# Reading a minibinder's interface with a galectin-1-like protein

The starting design is a 67-residue minibinder that lays one of its strands alongside a strand of its target, a galectin-1-like protein from Metatheria, the marsupial lineage. Nothing here was measured: every structure and every effect on binding is a computed prediction.

Target sequence, possibly one domain of the protein: MSSFRDPAQPGESQQHCSFSLMAEDLVTCNLDIKPGVCIKIVGDVPPEAKHFVLDLGKDPDNIGLNFNPRFKYLKDTKIIICNSKKDKVSGKDQKVKQFPFEPGKAVEVSITFETMHFKVKLPNGYEFTFPNRLQLEKINYLAMSGDIKFKSLTLD

Starting binder: MERRRRERDGIIFEYFLDNGTVELRIRPKDPDDPSPPIIIEFKDPSSLDDLERPENLERLAAYLARR

The predicted pose of the binder on its target:
Amino acid sequence: MSSFRDPAQPGESQQHCSFSLMAEDLVTCNLDIKPGVCIKIVGDVPPEAKHFVLDLGKDPDNIGLNFNPRFKYLKDTKIIICNSKKDKVSGKDQKVKQFPFEPGKAVEVSITFETMHFKVKLPNGYEFTFPNRLQLEKINYLAMSGDIKFKSLTLD
Amino acid sequence: MERRRRERDGIIFEYFLDNGTVELRIRPKDPDDPSPPIIIEFKDPSSLDDLERPENLERLAAYLARR
């Protein structure tokens, strides 16, 4: 018999959803994440990782934030590439040189969706913003792929 | 393809298992509720028991109800 009483802290107003599961890839649709919500993802990066990708958007063809930490991928070494995609067409890369990720370790990334931008908080406390180029009013699509194994997702 | 179904507090959870991929669809039971289902797809999840953990289901059901 499961405990129905887990709206585990529903009165906190801080956590709308949280679940934990180990998986290779994660894709979610129809989340209806509104401005003000913080999206926290935890995953494990394998020792020989080259890159991983977190996509937040409307659907696979319309991505507001393509968050792409590159350990060693294409011509990049230890750099985060952020971009957008509108109707399948990628925008201009934004490069972030803070790289507090290590192969073979767990990573945690917090992204707050806001009306004008995404606010990204890295594990070392460094924060940066990425403009909401598509002017998305909500995030329905969230995908994680590449060299990372999903552990948990929290929407606050 | 294997299919599982759970129901809690007016929310339907459907699991579709195929070749290492699991798709979970979460939707209201009320046919008059137009809310689109939340769809979550996992590749090679570590355990099917983890997918059906009561705390995960309860949190997802609460989220759908407030969405």
């Amino acid at each position: 018999m499961s405990s129905f009483r887990d709206p585990a802290q529903p009165g906190e107003s801080q956590q709308h959803c949280s679940f934990s599961l180990m998986a290779e890839d994660l894709v979610t649709c129809n989340l209806d994440i509104k401005p003000g919500v913080c999206i926290k993802i935890v995953g494990d990066v394998p020792p020989e990782a080259k890159h991983f990708v977190l996509d937040l958007g409307k659907d696979p063809d319309n991505i507001g934030l393509n968050f792409n930490p590159r350990f060693k991928y294409l011509k990049d070494t230890k750099i985060i590439i952020c971009n957008s995609k509108k109707d399948k067409v990628s925008g201009k890369d934004q490069k972030v040189k803070q790289f507090p990720f290590e192969p073979g370790k767990a990573v945690e990334v917090s992204i707050t969706f806001e009306t004008m931008h995404f606010k990204v908080k890295l594990p070392n406390g460094y924060e940066f913003t990425f403009p909401n180029r598509l002017q998305l009013e909500k995030i329905n699509y969230l995908a994680m792929s590449g060299d990372i194994k999903f552990k948990s997702l929290t929407l606050d | 393809m294997e299919r599982r179904r759970r129901e809690r507090d007016g929310i339907i959870f459907e699991y579709f298992l195929d070749n290492g991929t699991v798709e979970l669809r979460i939707r209201p039971k009320d046919p008059d509720d137009p809310s689109p289902p939340i769809i979550i797809e996992f590749k090679d999840p570590s355990s099917l028991d983890d997918l059906e953990r009561p705390e995960n289901l309860e949190r997802l059901a609460a989220y759908l109800a407030r969405r």

The binder's I39, E41 and K43 form backbone hydrogen bonds with the target's C29, V27, E24 and D25, while the binder's loop residue P37 bonds to the target's N30. The binder's I40 and F42 and its two helices cover a largely hydrophobic target surface that includes C17, F19, L21, L26 and L31. Every mutation is made in the binder and judged against the best design so far.

## Trial 1: R67N

Q: The binder's last residue, R67, hydrogen-bonds to the backbone of the target's N30 and lies against its D32. Does R67N raise, lower or preserve predicted binding?

A: It lowers it. The variant has no reliable modelled placement. Asparagine probably lacks the reach, and the positive charge, that suit arginine to a spot beside an aspartate.

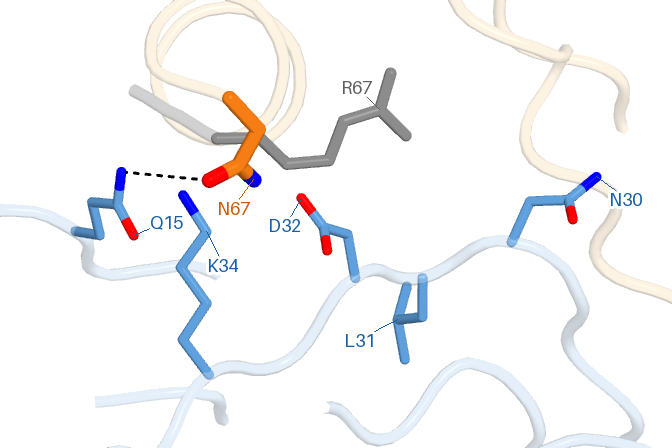
R67N near the target's N30, L31 and D32, with the old side chain gray, the new one orange and target residues blue. These views use one predicted model apiece and draw its polar contacts as dashes; the text counts only contacts that most of the models share.

## Trial 2: S47D

Q: The binder's loop residue S47 only grazes the target's L21. Would swapping in S47D be an upgrade for binding?

A: Yes, a predicted upgrade, and S47D is carried forward. Aspartate grazes L21 just as serine did, so the contacts do not explain the gain.

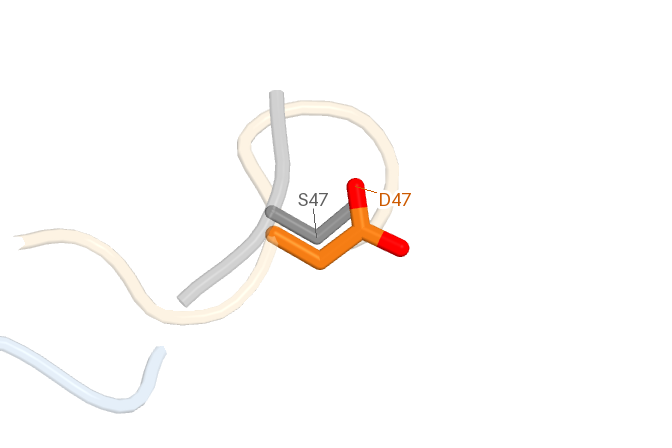
S47D, with no target residue near enough to be drawn.

## Trial 3: I39L

Q: The binder's strand residue I39 pairs its backbone with the target's C29. Does the I39L variant gain or lose affinity?

A: Neither; predicted affinity is about the same, and I39 stays. Leucine keeps the pairing and also rests against C29. The backbone bond, which either residue supplies, seems to be what counts.

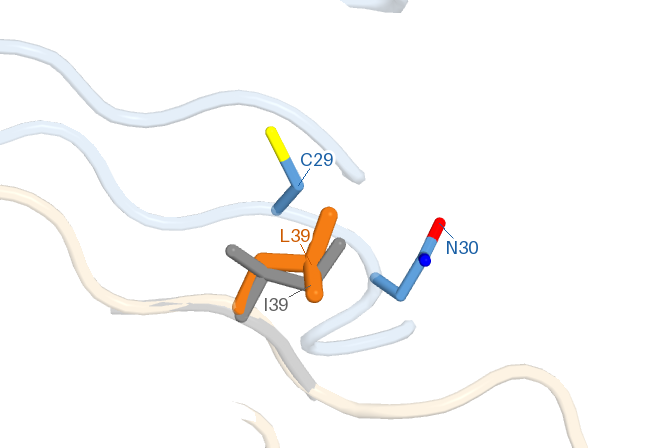
I39L beside the target's C29 and N30.

## Trial 4: D50P

Q: D50, in the binder's first helix, now just brushes the target's S20. Is the predicted effect of D50P positive, negative or null?

A: Negative. The binder shifts, and P50 meets the target's F150 and K151. Some new strand contacts form, but the binder's I40 leaves the target's F19, and F42 leaves L21 and A23. Proline lacks a backbone NH and may distort the helix.

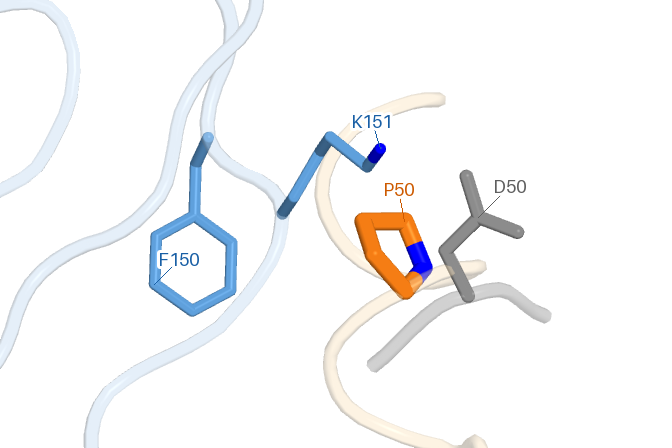
D50P near the target's F150 and K151, with the old binder laid onto the new pose.

## Trial 5: L51M

Q: The binder's next residue, L51, lightly touches the target's F19, S20 and L21. Does L51M raise, lower or preserve predicted binding?

A: It lowers it. The binder shifts again, bringing M51 against the target's F150, and I40 and F42 lose the same contacts as in trial 4. Leucine's compact, branched shape may seat this helix better than flexible methionine does.

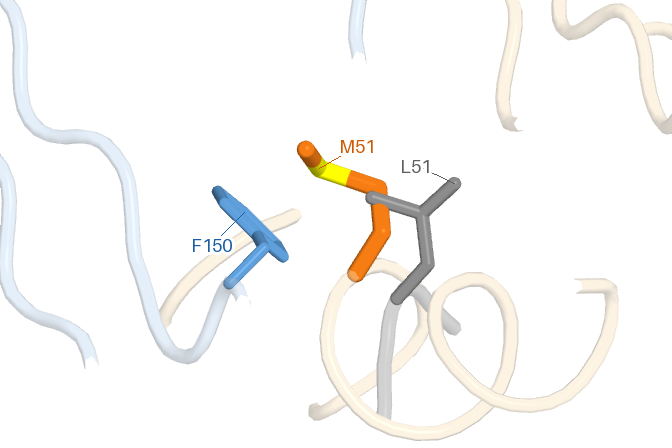
L51M near the target's F150, with the old binder laid onto the new pose.

## Trial 6: P37W

Q: The binder's P37, just before the pairing strand, hydrogen-bonds through its backbone to the target's N30. Would P37W be an upgrade?

A: No, a large predicted downgrade, with no dependable pose. Tryptophan's bulk could be to blame, or the loss of proline's rigidity.

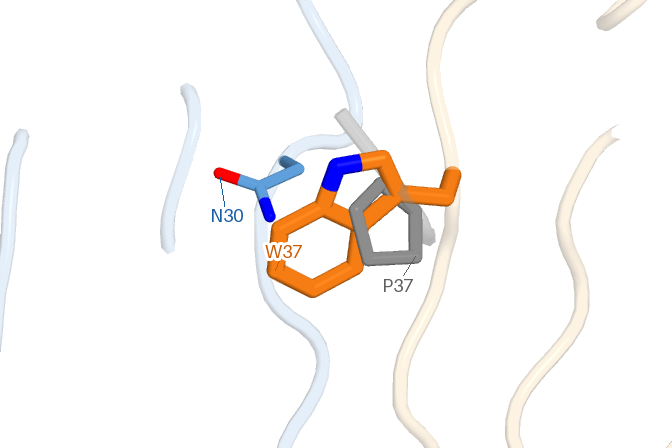
P37W beside the target's N30, with the variant laid onto the earlier design's pose.

## Trial 7: R59K

Q: R59, in the binder's second helix, rests against the target's S18. Does the R59K variant gain or lose affinity?

A: Neither; predicted affinity hardly moves, and R59 stays. Lysine makes the same contact, so either long, basic side chain appears to serve.

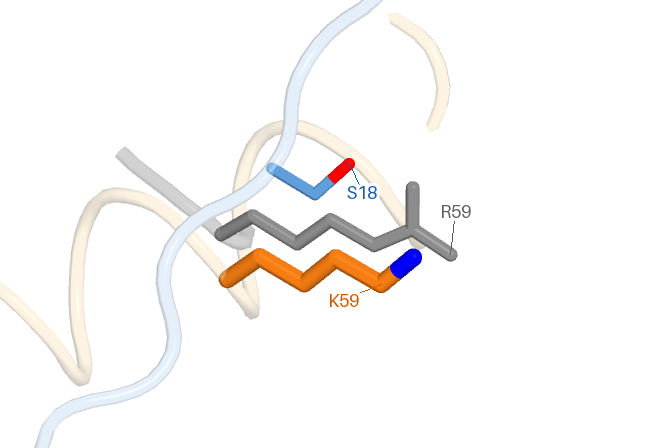
R59K beside the target's S18.

## Trial 8: D44W

Q: The binder's loop residue D44 sits close to the target's E24, and both are negatively charged. Is the predicted effect of D44W positive, negative or null?

A: Negative. The repulsion is gone, but tryptophan only skims the target's M22, while the binder's N56 and R67 lose touch with the target's F19 and L31, respectively. A large ring with little to lie against may cost more than the charge did.

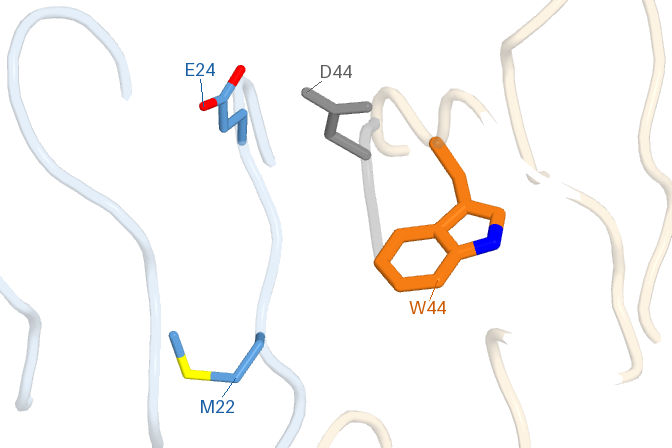
D44W near the target's M22 and E24.

## Trial 9: P37N

Q: Return to the binder's P37 and its backbone bond to the target's N30. Does P37N raise, lower or preserve predicted binding?

A: It lowers it sharply. The bond to N30 survives, but the binder's L60 leaves the target's F19, R67 leaves L31, and Y63 moves its hydrogen bond from the backbone of L31 to that of D32. Since both a bulky and a small replacement fare badly, proline's hold on the loop's shape is the likelier explanation.

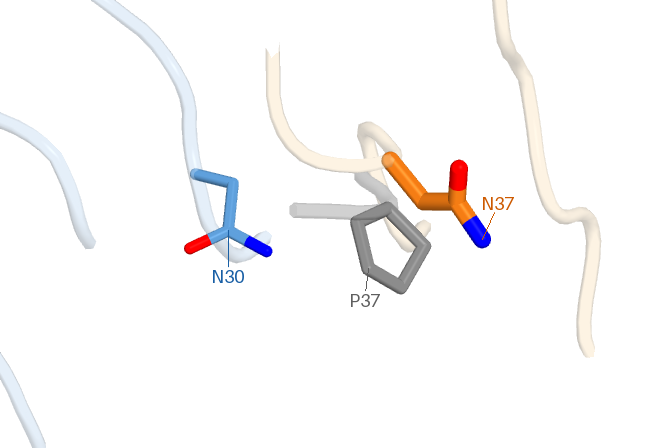
P37N beside the target's N30.

## Trial 10: K43R+Y63L

Q: The binder's K43 pairs its backbone with the target's E24 and forms a salt bridge with D25. Y63, in the binder's second helix, touches the target's H16, C17, L31 and L155 and bonds to the L31 backbone. Would K43R+Y63L be an upgrade?

A: Yes, a large predicted upgrade, and both mutations are carried forward. R43 keeps the salt bridge and pairs with both E24 and D25. L63 gives up tyrosine's contacts for the target's F19, which the binder's F42 also reaches as N56 leaves it. The binder's A62 and R66 now meet the target's C17. The smaller leucine may let the helix settle closer, but neither mutation can take the credit alone.

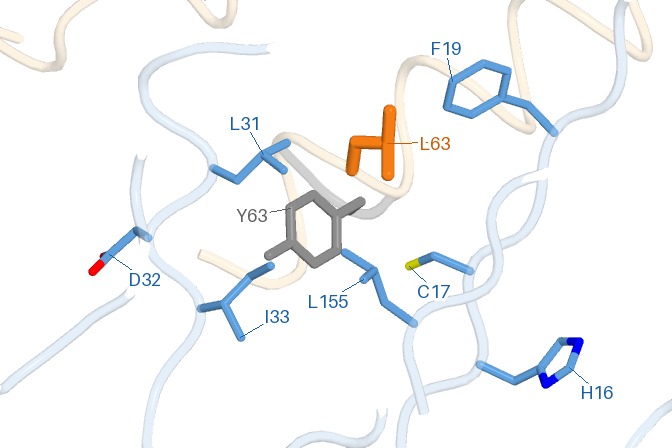
Y63L among target residues including C17, F19, L31 and L155.

## Trial 11: E41D+R67E

Q: The binder's E41 pairs its backbone with the target's V27, while R67 bonds to the target's N30 backbone and lies against L31 and D32. Does the E41D+R67E variant gain or lose affinity?

A: It loses a great deal of predicted affinity. D41 keeps the pairing. E67 trades the N30 bond for a backbone bond to the target's K34 and puts a negative charge beside D32. The binder's R66 also loses its hold on the target's C17 and L31, and I40 leaves F19. Charge repulsion is a plausible cause, though aspartate, a poor strand former, could contribute at position 41.

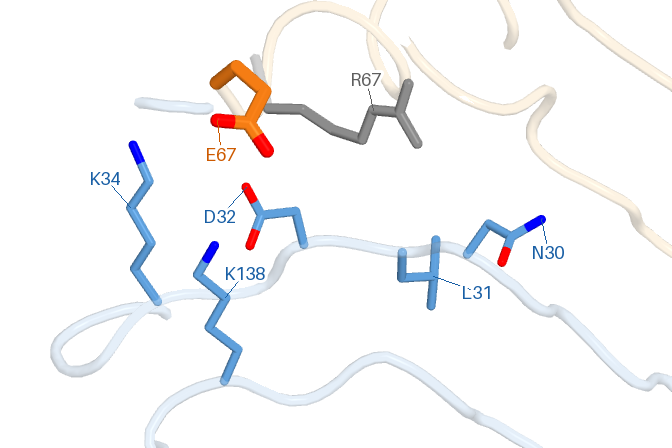
R67E near target residues including N30, D32 and K34.

## Trial 12: R43H

Q: The binder's R43 pairs with the target's E24 and D25 and forms a salt bridge with D25. Is the predicted effect of R43H positive, negative or null?

A: Essentially null, and R43 stays. Histidine still touches both residues and keeps the backbone bond to E24, but it loses the salt bridge and the backbone bond to D25. The salt bridge therefore looks dispensable.

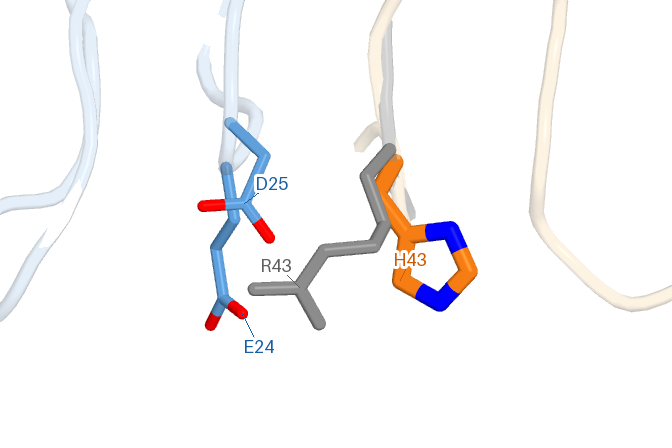
R43H beside the target's E24 and D25.

## Trial 13: L63Q

Q: The binder's L63 rests on the target's F19. Does L63Q raise, lower or preserve predicted binding?

A: It lowers it greatly, and the variant finds no trustworthy pose. Glutamine's polar amide is probably a poor match for this greasy patch.

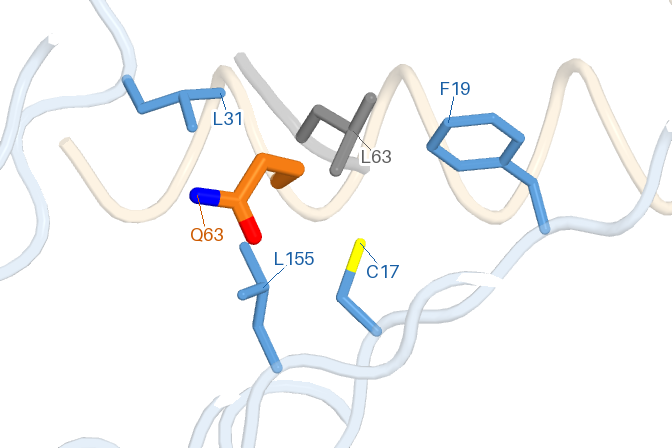
L63Q among the target's C17, F19, L31 and L155.

## Trial 14: F42N

Q: The binder's F42 reaches from the strand to the target's F19, L21, A23 and L26. Would F42N be an upgrade?

A: No, a large predicted downgrade. Asparagine reaches only L21 and A23. Next door, the binder's R43 gains a salt bridge with the target's E24 but loses its backbone bond to D25. A small polar side chain likely leaves this hydrophobic site underfilled.

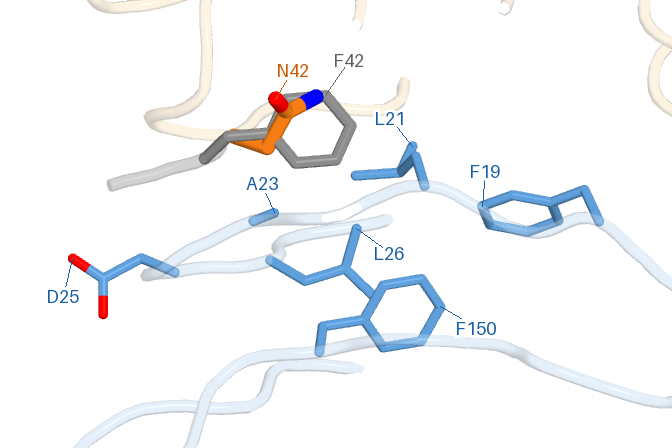
F42N among target residues including F19, L21, A23 and L26.

## Trial 15: E41S

Q: Consider again the binder's E41, paired through its backbone with the target's V27. Does the E41S variant gain or lose affinity?

A: It gains predicted affinity, and E41S is carried forward. The pairing is unchanged. The binder's R43 adds a salt bridge with the target's E24 but loses its backbone bond to D25, F42 leaves the target's F19, and D44 again sits near E24. These mixed changes give no clear reason, though shedding a negative charge near an acidic target loop may help.

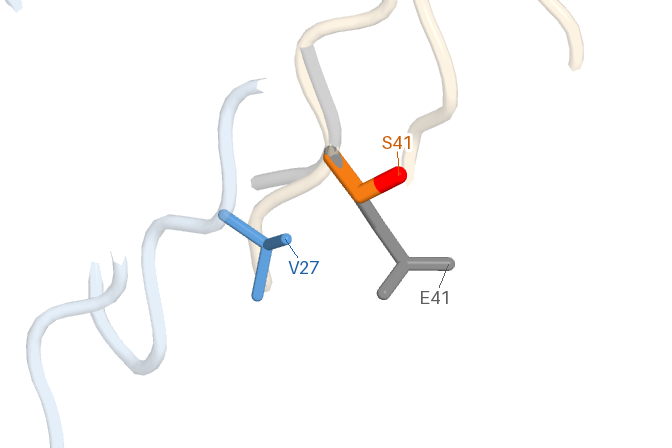
E41S beside the target's V27.

## Trial 16: L63I+R67M

Q: The binder's L63 lies on the target's F19, and R67 bonds to the target's N30 backbone while touching L31 and D32. Is the predicted effect of L63I+R67M positive, negative or null?

A: Strongly negative. I63 still meets F19 and M67 still touches L31 and D32, but the N30 bond is gone, as are the binder's hydrogen bonds from R66 to the L31 and D32 backbones. Methionine cannot replace arginine's polar tip, and isoleucine suits helices less well than leucine, so either mutation could be responsible.

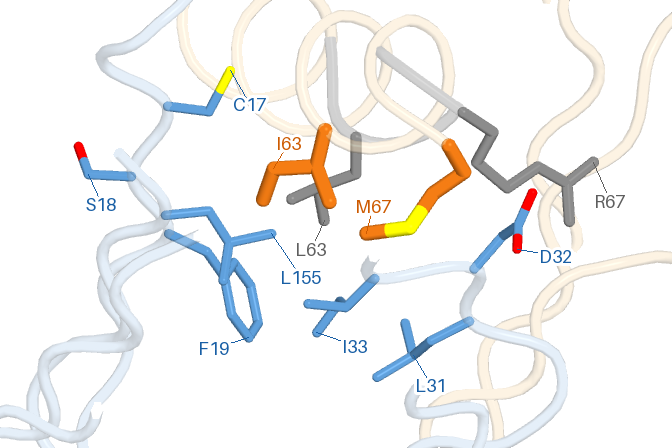
L63I and R67M near target residues including F19, L31 and D32.

## The best design

The best design overall comes from trial 15 and carries E41S+K43R+S47D+Y63L. Its predicted binding is far better than that of the starting design, and its interface is modelled with confidence.

Final binder: MERRRRERDGIIFEYFLDNGTVELRIRPKDPDDPSPPIIISFRDPSDLDDLERPENLERLAALLARR

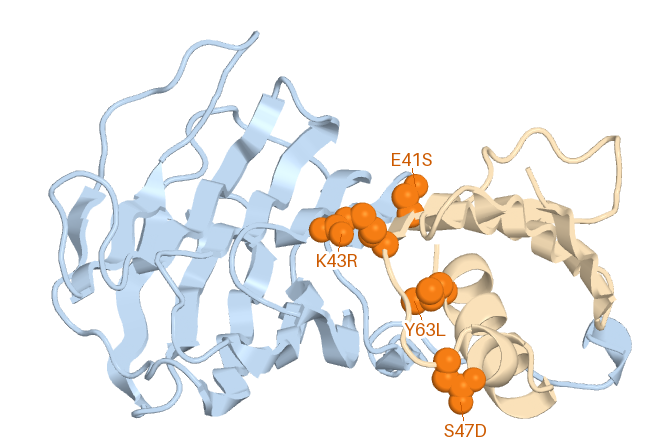
The whole final complex, with the target pale blue, the binder pale orange and side chains that differ from the start as orange spheres.

## What this target wants

The predictions favor a binder strand that pairs with the target's C29, V27 and E24 through positions 39, 41 and 43. These positions allow some choice: isoleucine or leucine at 39, arginine or histidine at 43, and serine in preference to glutamate at 41. Proline is favored at 37, leading into the strand, and aspartate over serine at 47.

They also favor hydrophobic cover for the target's F19, L21 and L26, supplied by the binder's I40, F42, L51, L60 and L63. At the binder's tail, R66 and R67 bond to the target backbone from N30 to D32, and every variant that replaced R67, alone or with another mutation, fared worse.

The models argue against polar amides at binder positions 42 and 63, tryptophan at 44, and first-helix changes that shift the pose, such as proline at 50 or methionine at 51. A negative charge beside the target's D32 also looks risky, although it was never tried alone.